# Improving a Helical Minibinder Against a COQ10 START-Domain Protein

The target is the coenzyme Q-binding protein COQ10 START domain-containing protein from Fusarium.

Target sequence: MSLSNGKITKGQPAVLGPPLPTPMNGVNALSAFSISYSVMINAPALKCLEKLIDTNTWPYWNALTPRGAITKAPPITDQTTNDSELHEVISRPGYLYAGVDFTVDVHMNKNSKQRTNTAAETVDRVERFETDDGRLGYRVTWRYIGMPFFLSHNERIHEFIESVDPTSGEKVTEYIGWETYGGLAALIIKYTIYDRFRDSFQRWRDDFKAATETS

Starting binder, the first template: KDFFDFPFFFDDFDDFYQFLFNVFEFVLEMMDDGEITEEELEEFLKELKKYEKIVSDVENKEENKEDKPMLKELEEALEKIIDRFEKWKKR

A model of the two together, with the target as the first chain:
Amino acid sequence: MSLSNGKITKGQPAVLGPPLPTPMNGVNALSAFSISYSVMINAPALKCLEKLIDTNTWPYWNALTPRGAITKAPPITDQTTNDSELHEVISRPGYLYAGVDFTVDVHMNKNSKQRTNTAAETVDRVERFETDDGRLGYRVTWRYIGMPFFLSHNERIHEFIESVDPTSGEKVTEYIGWETYGGLAALIIKYTIYDRFRDSFQRWRDDFKAATETS
Amino acid sequence: KDFFDFPFFFDDFDDFYQFLFNVFEFVLEMMDDGEITEEELEEFLKELKKYEKIVSDVENKEENKEDKPMLKELEEALEKIIDRFEKWKKR
Repeated sequence: MSLSNGKITKGQPAVLGPPLPTPMNGVNALSAFSISYSVMINAPALKCLEKLIDTNTWPYWNALTPRGAITKAPPITDQTTNDSELHEVISRPGYLYAGVDFTVDVHMNKNSKQRTNTAAETVDRVERFETDDGRLGYRVTWRYIGMPFFLSHNERIHEFIESVDPTSGEKVTEYIGWETYGGLAALIIKYTIYDRFRDSFQRWRDDFKAATETS
Repeated sequence: KDFFDFPFFFDDFDDFYQFLFNVFEFVLEMMDDGEITEEELEEFLKELKKYEKIVSDVENKEENKEDKPMLKELEEALEKIIDRFEKWKKR
């Protein structure tokens, strides 16, 4: 089942809105807003997943977070993911999987390489799932862990749902992404840099699509 | 306005008062430049007061004892910032 509950329109641009549910943090009294987006990607879902979780590729396409650095990588076990084929994929060097901690340098201004916010993240899930209409997909989730919950928390969800292009008959991917922000930092973002925040995620959506389709 | 030059993801809680003060100054500059309206400032203040109430309620819960000193500092900082916005608004 998709965790979006149908609240993200297929192909929508980056949209700021009310908090959307996430599995670890949920919607709570401190939740302030979400950013959500969707795009059709002309590539198989597994290729999309690999592009996202292989942090070695990020410097070459990921303008929003060009540097991802793994800081803690627990041993991979039978419980790390729910899919046997994913066990092989996630074992590759520099790949994200459940229990990995990593840091990212956040670049919300394309001309401001020296002006980065470093965020400490933890991966909660890299898994196989099935939608209500029977399509298979992959899900990746991670959370910011750098500050106490009441000051700042956010949780990001990526879903790559297998689909078919109705015109060409080729396998494509419905990419759905969202992140829900809470705490004081979220209120400050909402009332100071909200539109810049939306534009950064619009760029993420478009850059990820382009990078996945060209490689 | 140029992008905010300090992190929105904090590395050190000890800089929290300075961060909140800088946010206050930035919001006032946005108002002077017309980038934030009085209606938007009112909504921001309303949300800050709501957040302060949540912090106060969380501070008093037994399950949050280990965070209580940090929550008290946050509540005190918010009271000062809200008071400064209210005084500025009345000038």

Every structure and outcome here is computed; the changes in binding are predictions, not measurements.

## Helix 1 and the helix 3–helix 4 face

**Trial 1** tests Phe3Asn/Leu48Met. On the template, Phe3, near the start of binder helix 1, lightly touches the target's Ile193 and Arg196, while Leu48 on helix 3 grazes the target's Leu184. The predicted effect on binding is null, and the template stays as it is. Asn3 has no lasting contact with the target, but Met48 now rests against Leu184 and Leu187, and the backbone of binder Lys1 gains a hydrogen bond to Arg196. Small losses and gains may simply offset each other.

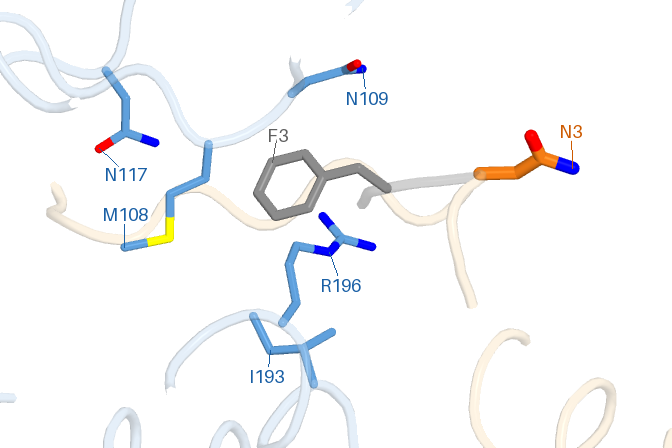
Phe3Asn in close-up, with the old side chain in gray, the new one in orange and the target's Met108, Asn109, Asn117, Ile193 and Arg196 in blue. Throughout, dashed lines are the polar contacts of just the one model drawn; the description keeps to bonds found in a majority of the models.

**Trial 2** tests Leu74Arg. Leu74 sits on binder helix 4, against the target's Phe150 and Leu151. The binding call is a large predicted loss, so the replacement is dropped. The model no longer settles on a reliable bound arrangement, which leaves no new contacts to read. A likely reason is that arginine puts a positive charge where leucine met two hydrophobic residues.

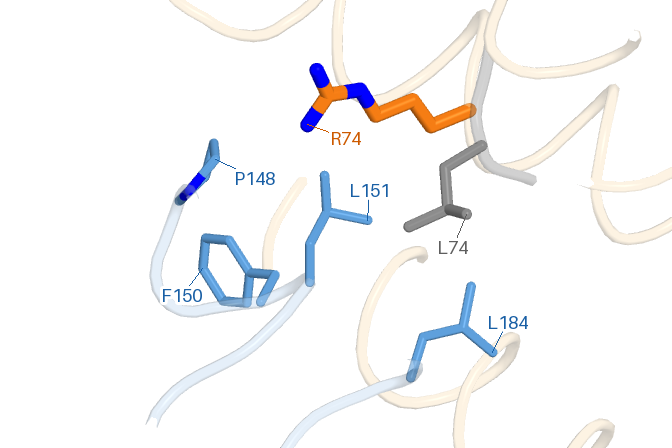
Leu74Arg in close-up, beside the target's Pro148, Phe150, Leu151 and Leu184.

**Trial 3** tests Ile54Met. Ile54, on binder helix 3, lies against the target's Ala29 and Leu30. The replacement is predicted to strengthen binding to the target, and Met54 becomes part of the template. It meets the same two target residues as before, so the contacts alone do not explain the gain. Methionine's longer, more flexible side chain may fill the space beside them better.

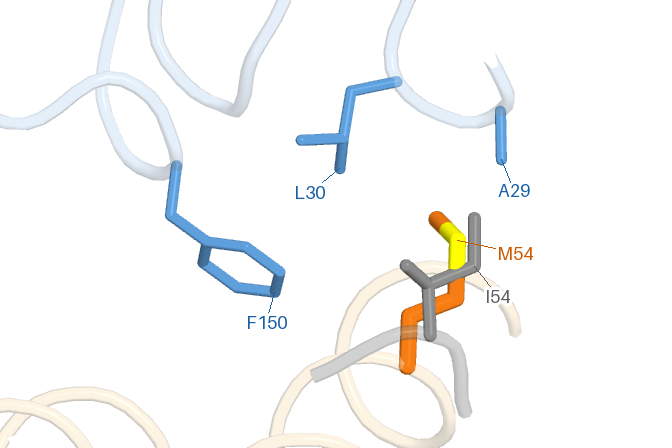
Ile54Met in close-up, beside the target's Ala29, Leu30 and Phe150.

## The phenylalanines of helix 1

**Trial 4** tests Phe4Asp/Phe9Gln. Both residues sit on binder helix 1: Phe4 lies against the target's Ile193, and Phe9 against Val106, Ala119 and Tyr144. Set against the template, the pair is predicted to be worse, and neither replacement is kept. Asp4 now sits against the target's Asn109, and Gln9 makes only slight contact with Asn117. Swapping two aromatic rings for polar side chains, one of them charged, probably costs hydrophobic contact, though the trial cannot divide the loss between them.

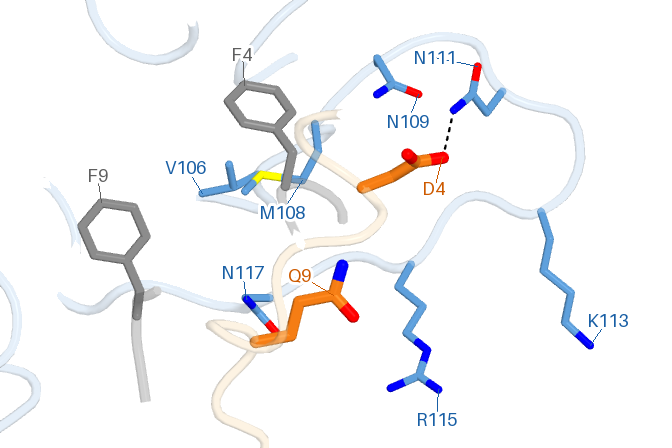
Phe4Asp and Phe9Gln in close-up, with the target's Val106, Met108, Asn109, Asn111, Lys113, Arg115 and Asn117.

**Trial 5** tests Phe4Val/Met30Tyr. Phe4 again starts against the target's Ile193; Met30, on binder helix 2, lies against Thr192. The predicted effect is unfavorable, and the template is unchanged. Val4 holds no lasting contact with the target. Tyr30 keeps Thr192 and adds Ile193, while binder Phe8 picks up Phe197. These gains do not make up the difference in the prediction. Valine's smaller size may explain the lost contact at position 4, but the two replacements are not separated.

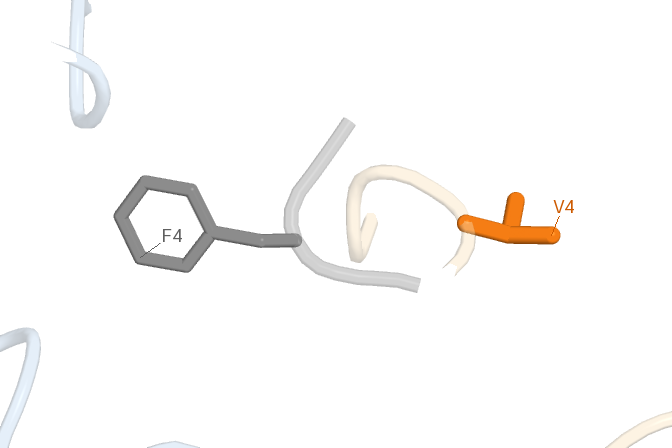
Phe4Val in close-up, with the old binder laid onto the new pose; no target residue is near enough to be drawn.

## Helix 3 and the target's Phe150 loop

**Trial 6** tests Phe6Met/Tyr51His. Phe6, on binder helix 1, only brushes the target's Asn117. Tyr51, on binder helix 3, is far more engaged: it lies against Leu30, Phe150, Gly183 and Leu184, and its side chain hydrogen-bonds to the backbone of Phe150. The binding call is a large predicted loss, and both replacements are dropped. No reliable bound arrangement emerges, so the contacts cannot show which replacement matters more.

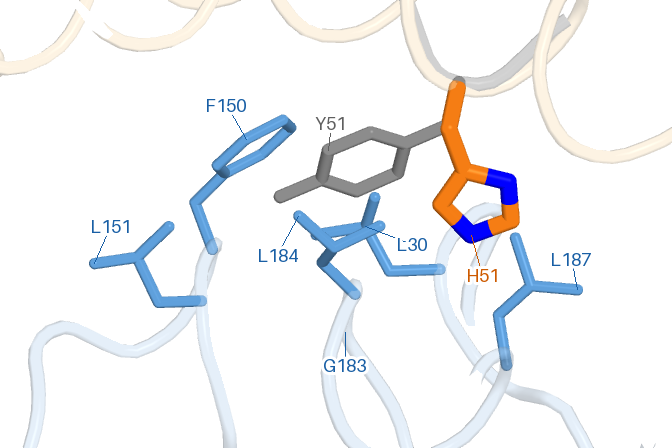
Tyr51His in close-up, as made alongside Phe6Met, with the target's Leu30, Phe150, Leu151, Gly183, Leu184 and Leu187.

**Trial 7** tests Val27Ser/Phe44Leu. Val27, on binder helix 2, touches the target's Thr192 lightly. Phe44, on binder helix 3, lies against Ile188 and Tyr191. Together the replacements are predicted to weaken binding greatly, and the template stands. Ser27 keeps its light touch, whereas Leu44 keeps Tyr191 but loses Ile188. Elsewhere, binder Phe19 loses Ile188 and Tyr51 loses its packing against Phe150. Losing the aromatic ring at position 44 may contribute, but the pair leaves that unproven.

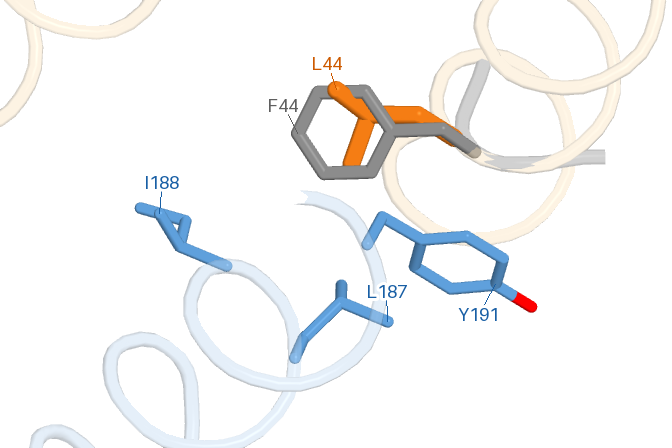
Phe44Leu in close-up, beside the target's Leu187, Ile188 and Tyr191.

**Trial 8** tests Tyr51His alone. The template's Tyr51 still has its broad contact with Leu30, Phe150, Gly183 and Leu184 of the target, plus the hydrogen bond to Phe150's backbone. Compared with the template, the single replacement is predicted to be much worse, and it is not kept. Again the model gives no dependable pose. Histidine is smaller and more polar than tyrosine, so it may fill this largely hydrophobic site poorly.

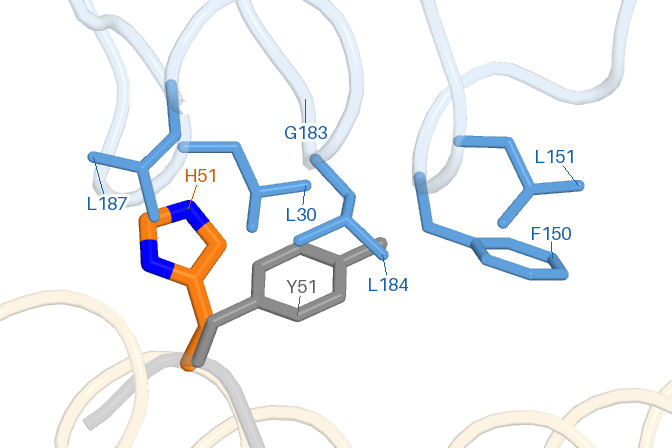
Tyr51His in close-up as a single replacement, with the target's Leu30, Phe150, Leu151, Gly183, Leu184 and Leu187.

**Trial 9** tests Tyr51Asn, at the same position and against the same starting contacts. The predicted effect is strongly unfavorable, and Tyr51 stays in the template. As with histidine, the bound arrangement cannot be trusted in detail. Asparagine is also smaller and more polar than tyrosine, and it has no ring at all. Its ability to hydrogen-bond is evidently not enough in the prediction.

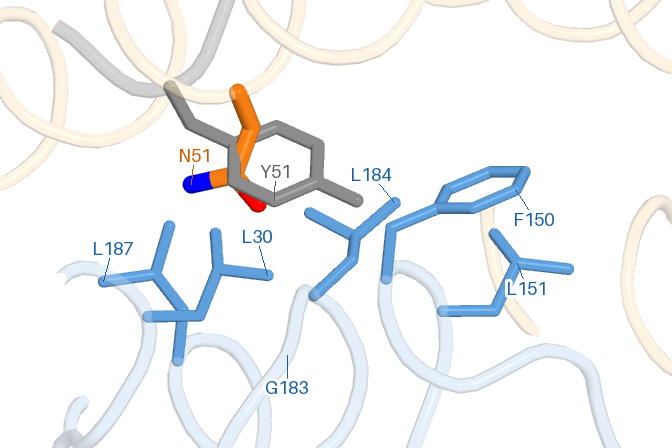
Tyr51Asn in close-up, with the target's Leu30, Phe150, Leu151, Gly183, Leu184 and Leu187.

## Asp11, Met54 and the ends of the interface

**Trial 10** tests Asp11Ser/Met54Val. Asp11, near the end of binder helix 1, lightly touches the target's Gly146 and Met147; Met54 lies against Ala29 and Leu30. The binding call is a predicted loss, and the template keeps both original residues. Ser11 has no lasting contact, and Val54 retains Leu30 but not Ala29. Valine's shorter side chain may account for that lost contact, although Asp11Ser could also share in the result.

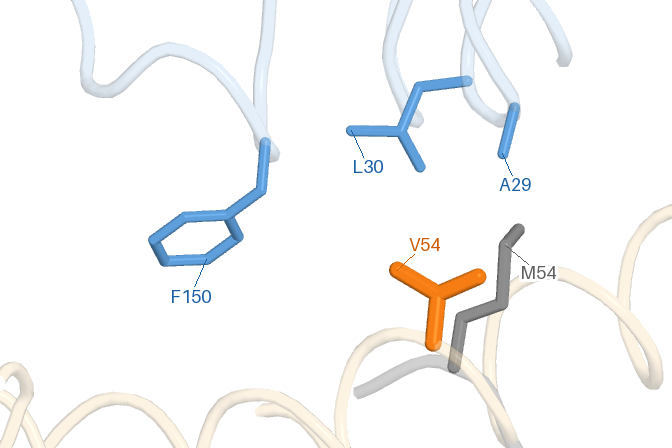
Met54Val in close-up, beside the target's Ala29, Leu30 and Phe150.

**Trial 11** tests Phe4Val/Leu74Glu. Phe4 lies against the target's Ile193 on one side of the interface, and Leu74 against Phe150 and Leu151 on another. The pair is predicted to weaken binding by a large margin, so neither is carried forward. No trustworthy pose remains to show new contacts. Glutamate's negative charge is a poor match for the hydrophobic surroundings of Leu74, a plausible but not isolated cause.

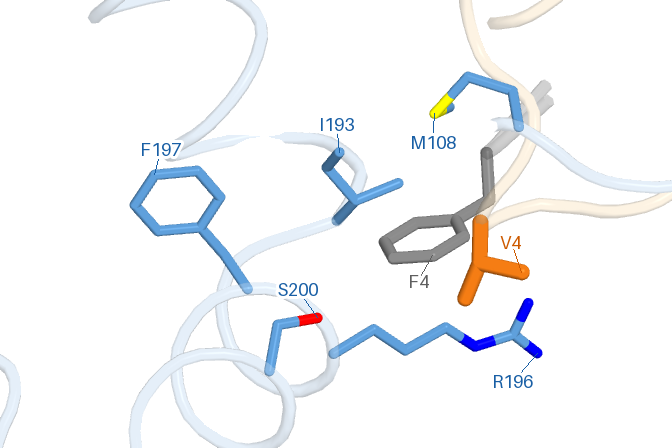
Phe4Val in close-up, as made alongside Leu74Glu, with the target's Met108, Ile193, Arg196, Phe197 and Ser200.

**Trial 12** tests Asp11Asn alone. Asp11 begins with its slight contacts to the target's Gly146 and Met147. Measured against the template, the replacement is predicted to be equivalent, and it is not adopted. Asn11's side chain hydrogen-bonds to the backbone of the target's Thr118. That new bond brings no predicted advantage, perhaps because the slight contacts given up offset it.

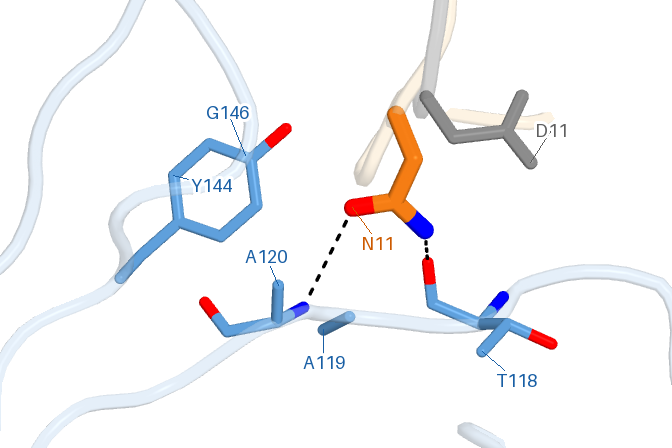
Asp11Asn in close-up, with the target's Thr118, Ala119, Ala120, Tyr144 and Gly146.

## Helix 4 and its neighbors

**Trial 13** tests Leu71Ile. Leu71, on binder helix 4, rests against the target's Phe150. The predicted effect on binding is null, and the template keeps leucine. Ile71 holds the same contact. On helix 1, binder Phe8 gains Ile188, while Phe9 gains Tyr181 and a backbone hydrogen bond to Asn117. Leucine and isoleucine are equally hydrophobic in character and alike in size, which fits the small effect.

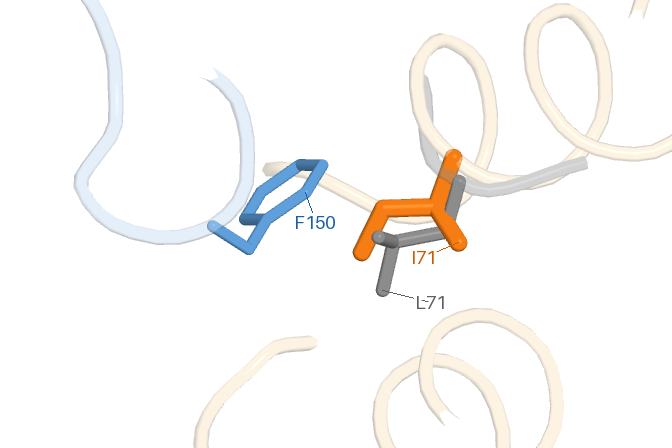
Leu71Ile in close-up, beside the target's Phe150.

**Trial 14** tests Asp11Val/Leu78Tyr. Asp11 still only skims Gly146 and Met147 of the target, while Leu78, on binder helix 4, lies against Leu184. The binding call is a large predicted loss, and the template does not change. The model offers no reliable pose. Tyrosine may be too bulky for leucine's place at position 78, but with two replacements and no readable contacts, the cause stays open.

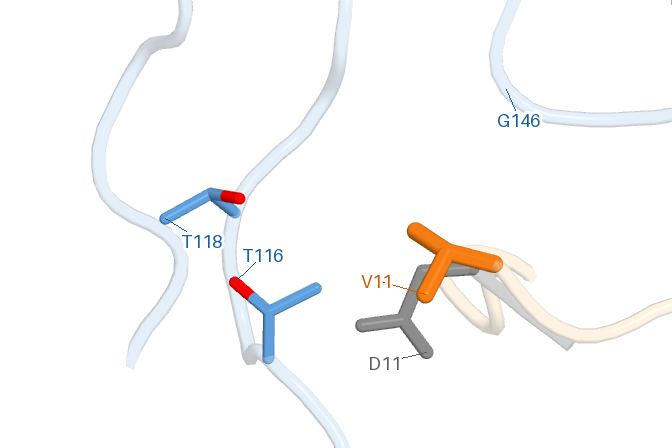
Asp11Val in close-up, as made alongside Leu78Tyr, with the target's Thr116, Thr118 and Gly146.

## The lightly engaged edges and the Phe150 contact

**Trial 15** tests Phe6Gln. Phe6, on binder helix 1, has just a slight contact with the target's Asn117. The replacement is predicted to leave binding unchanged, and it is not carried forward. Gln6 keeps no lasting contact with the target. With so little contact at the outset, there is probably little to lose.

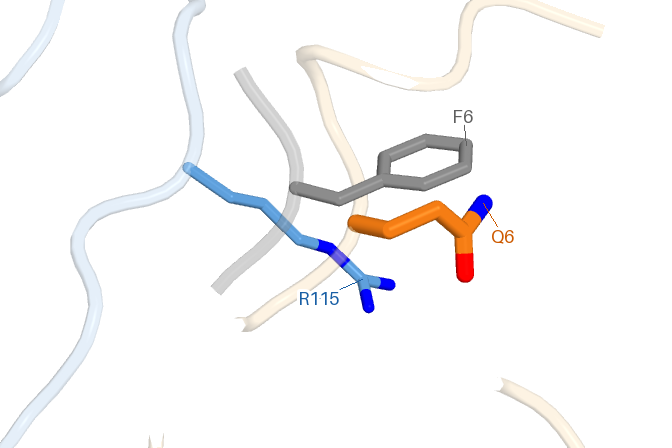
Phe6Gln in close-up, beside the target's Arg115.

**Trial 16** tests Glu35Leu/Ile36Leu, in the loop between binder helices 2 and 3. Glu35 has no lasting target contact, and Ile36 only skims Tyr191. Next to the template, the pair is predicted to be equivalent, and neither is adopted. Both leucines reproduce the contacts of the residues they replace. The loop's slight involvement probably explains the result.

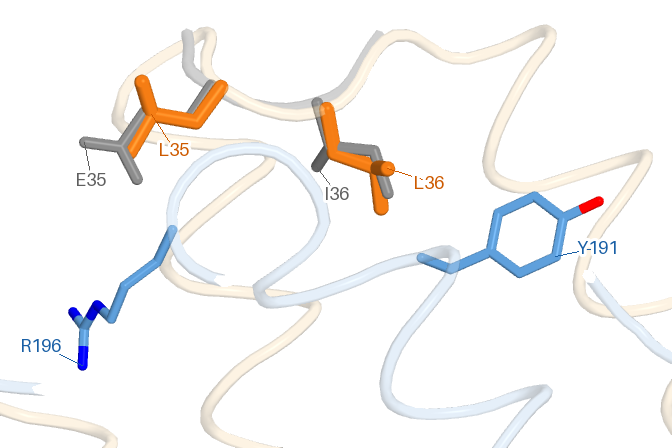
Glu35Leu and Ile36Leu in close-up, with the target's Tyr191 and Arg196.

**Trial 17** tests Pro7Met/Val58Ala. Pro7, on binder helix 1, lightly touches the target's Arg115 and Asn117; Val58, on binder helix 3, lies against Phe150. The predicted effect is favorable, and both replacements enter the template. Met7 touches only Asn117, and Ala58 still meets Phe150. Meanwhile, binder Phe9 loses Ala119, and both Phe16 and Leu20 lose Leu184. The contacts do not explain the gain, nor does the trial say which replacement brings it.

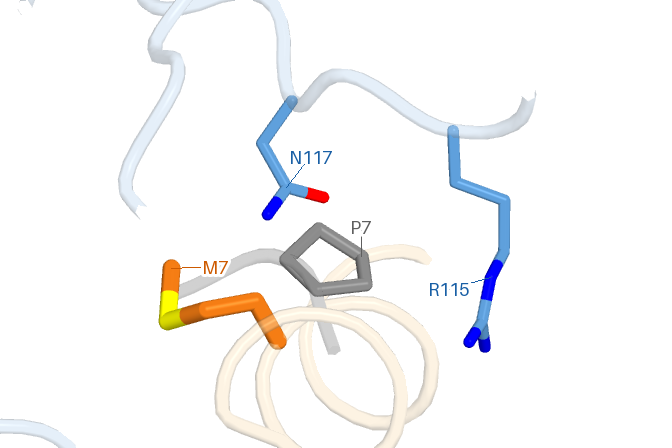
Pro7Met in close-up, beside the target's Arg115 and Asn117.

**Trial 18** tests Asp11Asn/Val55Thr. Asp11 now lightly touches the target's Asn117, and Val55, on binder helix 3, lies against Phe150. Together they are predicted to weaken binding greatly, and neither is kept. Both new residues retain those contacts, but the whole pose shifts: binder Phe8 gains Ile193 and Phe197, Phe9 gains Val106, and Phe3 loses Ile193. Threonine's added polarity beside Phe150 may be unfavorable, though the pair does not isolate it.

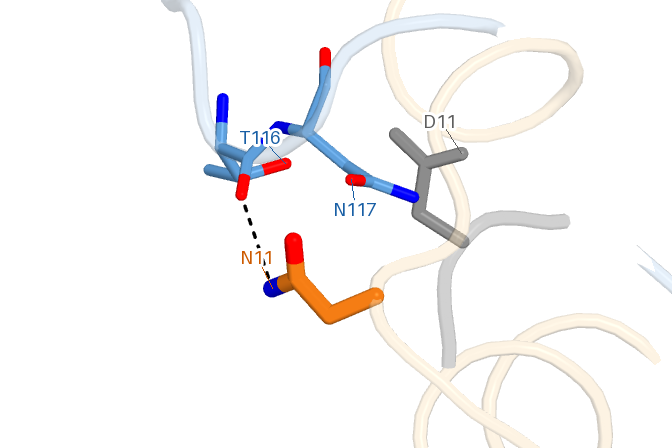
Asp11Asn in close-up, with the old binder laid onto the new pose and the target's Thr116 and Asn117 shown.

## The final design

The best design overall is the template from trial 17, carrying Ile54Met, Pro7Met and Val58Ala. It is predicted to bind far better than the starting binder, and its interface is modelled with confidence.

Final binder sequence: KDFFDFMFFFDDFDDFYQFLFNVFEFVLEMMDDGEITEEELEEFLKELKKYEKMVSDAENKEENKEDKPMLKELEEALEKIIDRFEKWKKR

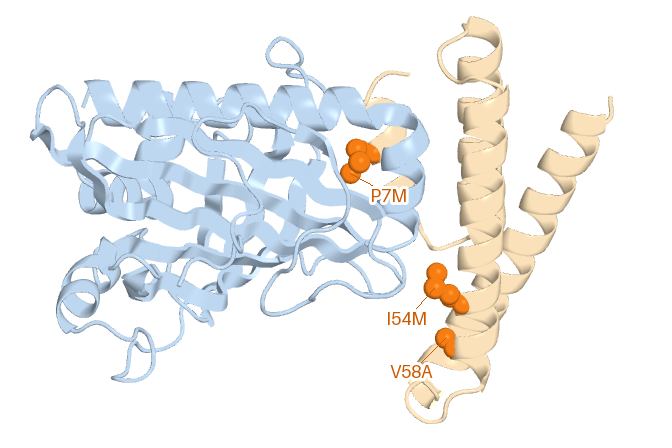
The whole final complex, with the target in pale blue, the binder in pale orange and the side chains that differ from the start as orange spheres.

## What this target wants from a binder

The predictions favor a broad hydrophobic face. Tyr51 is its clearest anchor: a large aromatic side chain that lies against the target's Leu30, Phe150 and Leu184 and hydrogen-bonds to Phe150's backbone. Histidine and asparagine each bring a large predicted loss there.

Position 74 calls for a hydrophobic side chain near Leu151. Arginine alone is strongly disfavored, and glutamate fares badly too, though only in a pair. At position 54, methionine is favored over isoleucine beside Ala29 and Leu30; valine is less promising, but is tested only with another replacement. Position 71 accepts leucine or isoleucine against Phe150.

On helix 1, keeping Phe4 is the cautious choice, since every trial that replaces it is unfavorable, always with a second replacement present. Phe44, against Leu187, Ile188 and Tyr191, also merits keeping, with the same doubt. Alanine at 58 and methionine at 7 are favored as a pair, their separate shares unknown.

Lightly engaged positions offer less leverage: Asp11Asn, Phe6Gln and the loop leucines change little on the templates where they are tried without other kinds of change. What to avoid most is charge, or a smaller polar side chain, where the binder meets the target's hydrophobic residues around Phe150.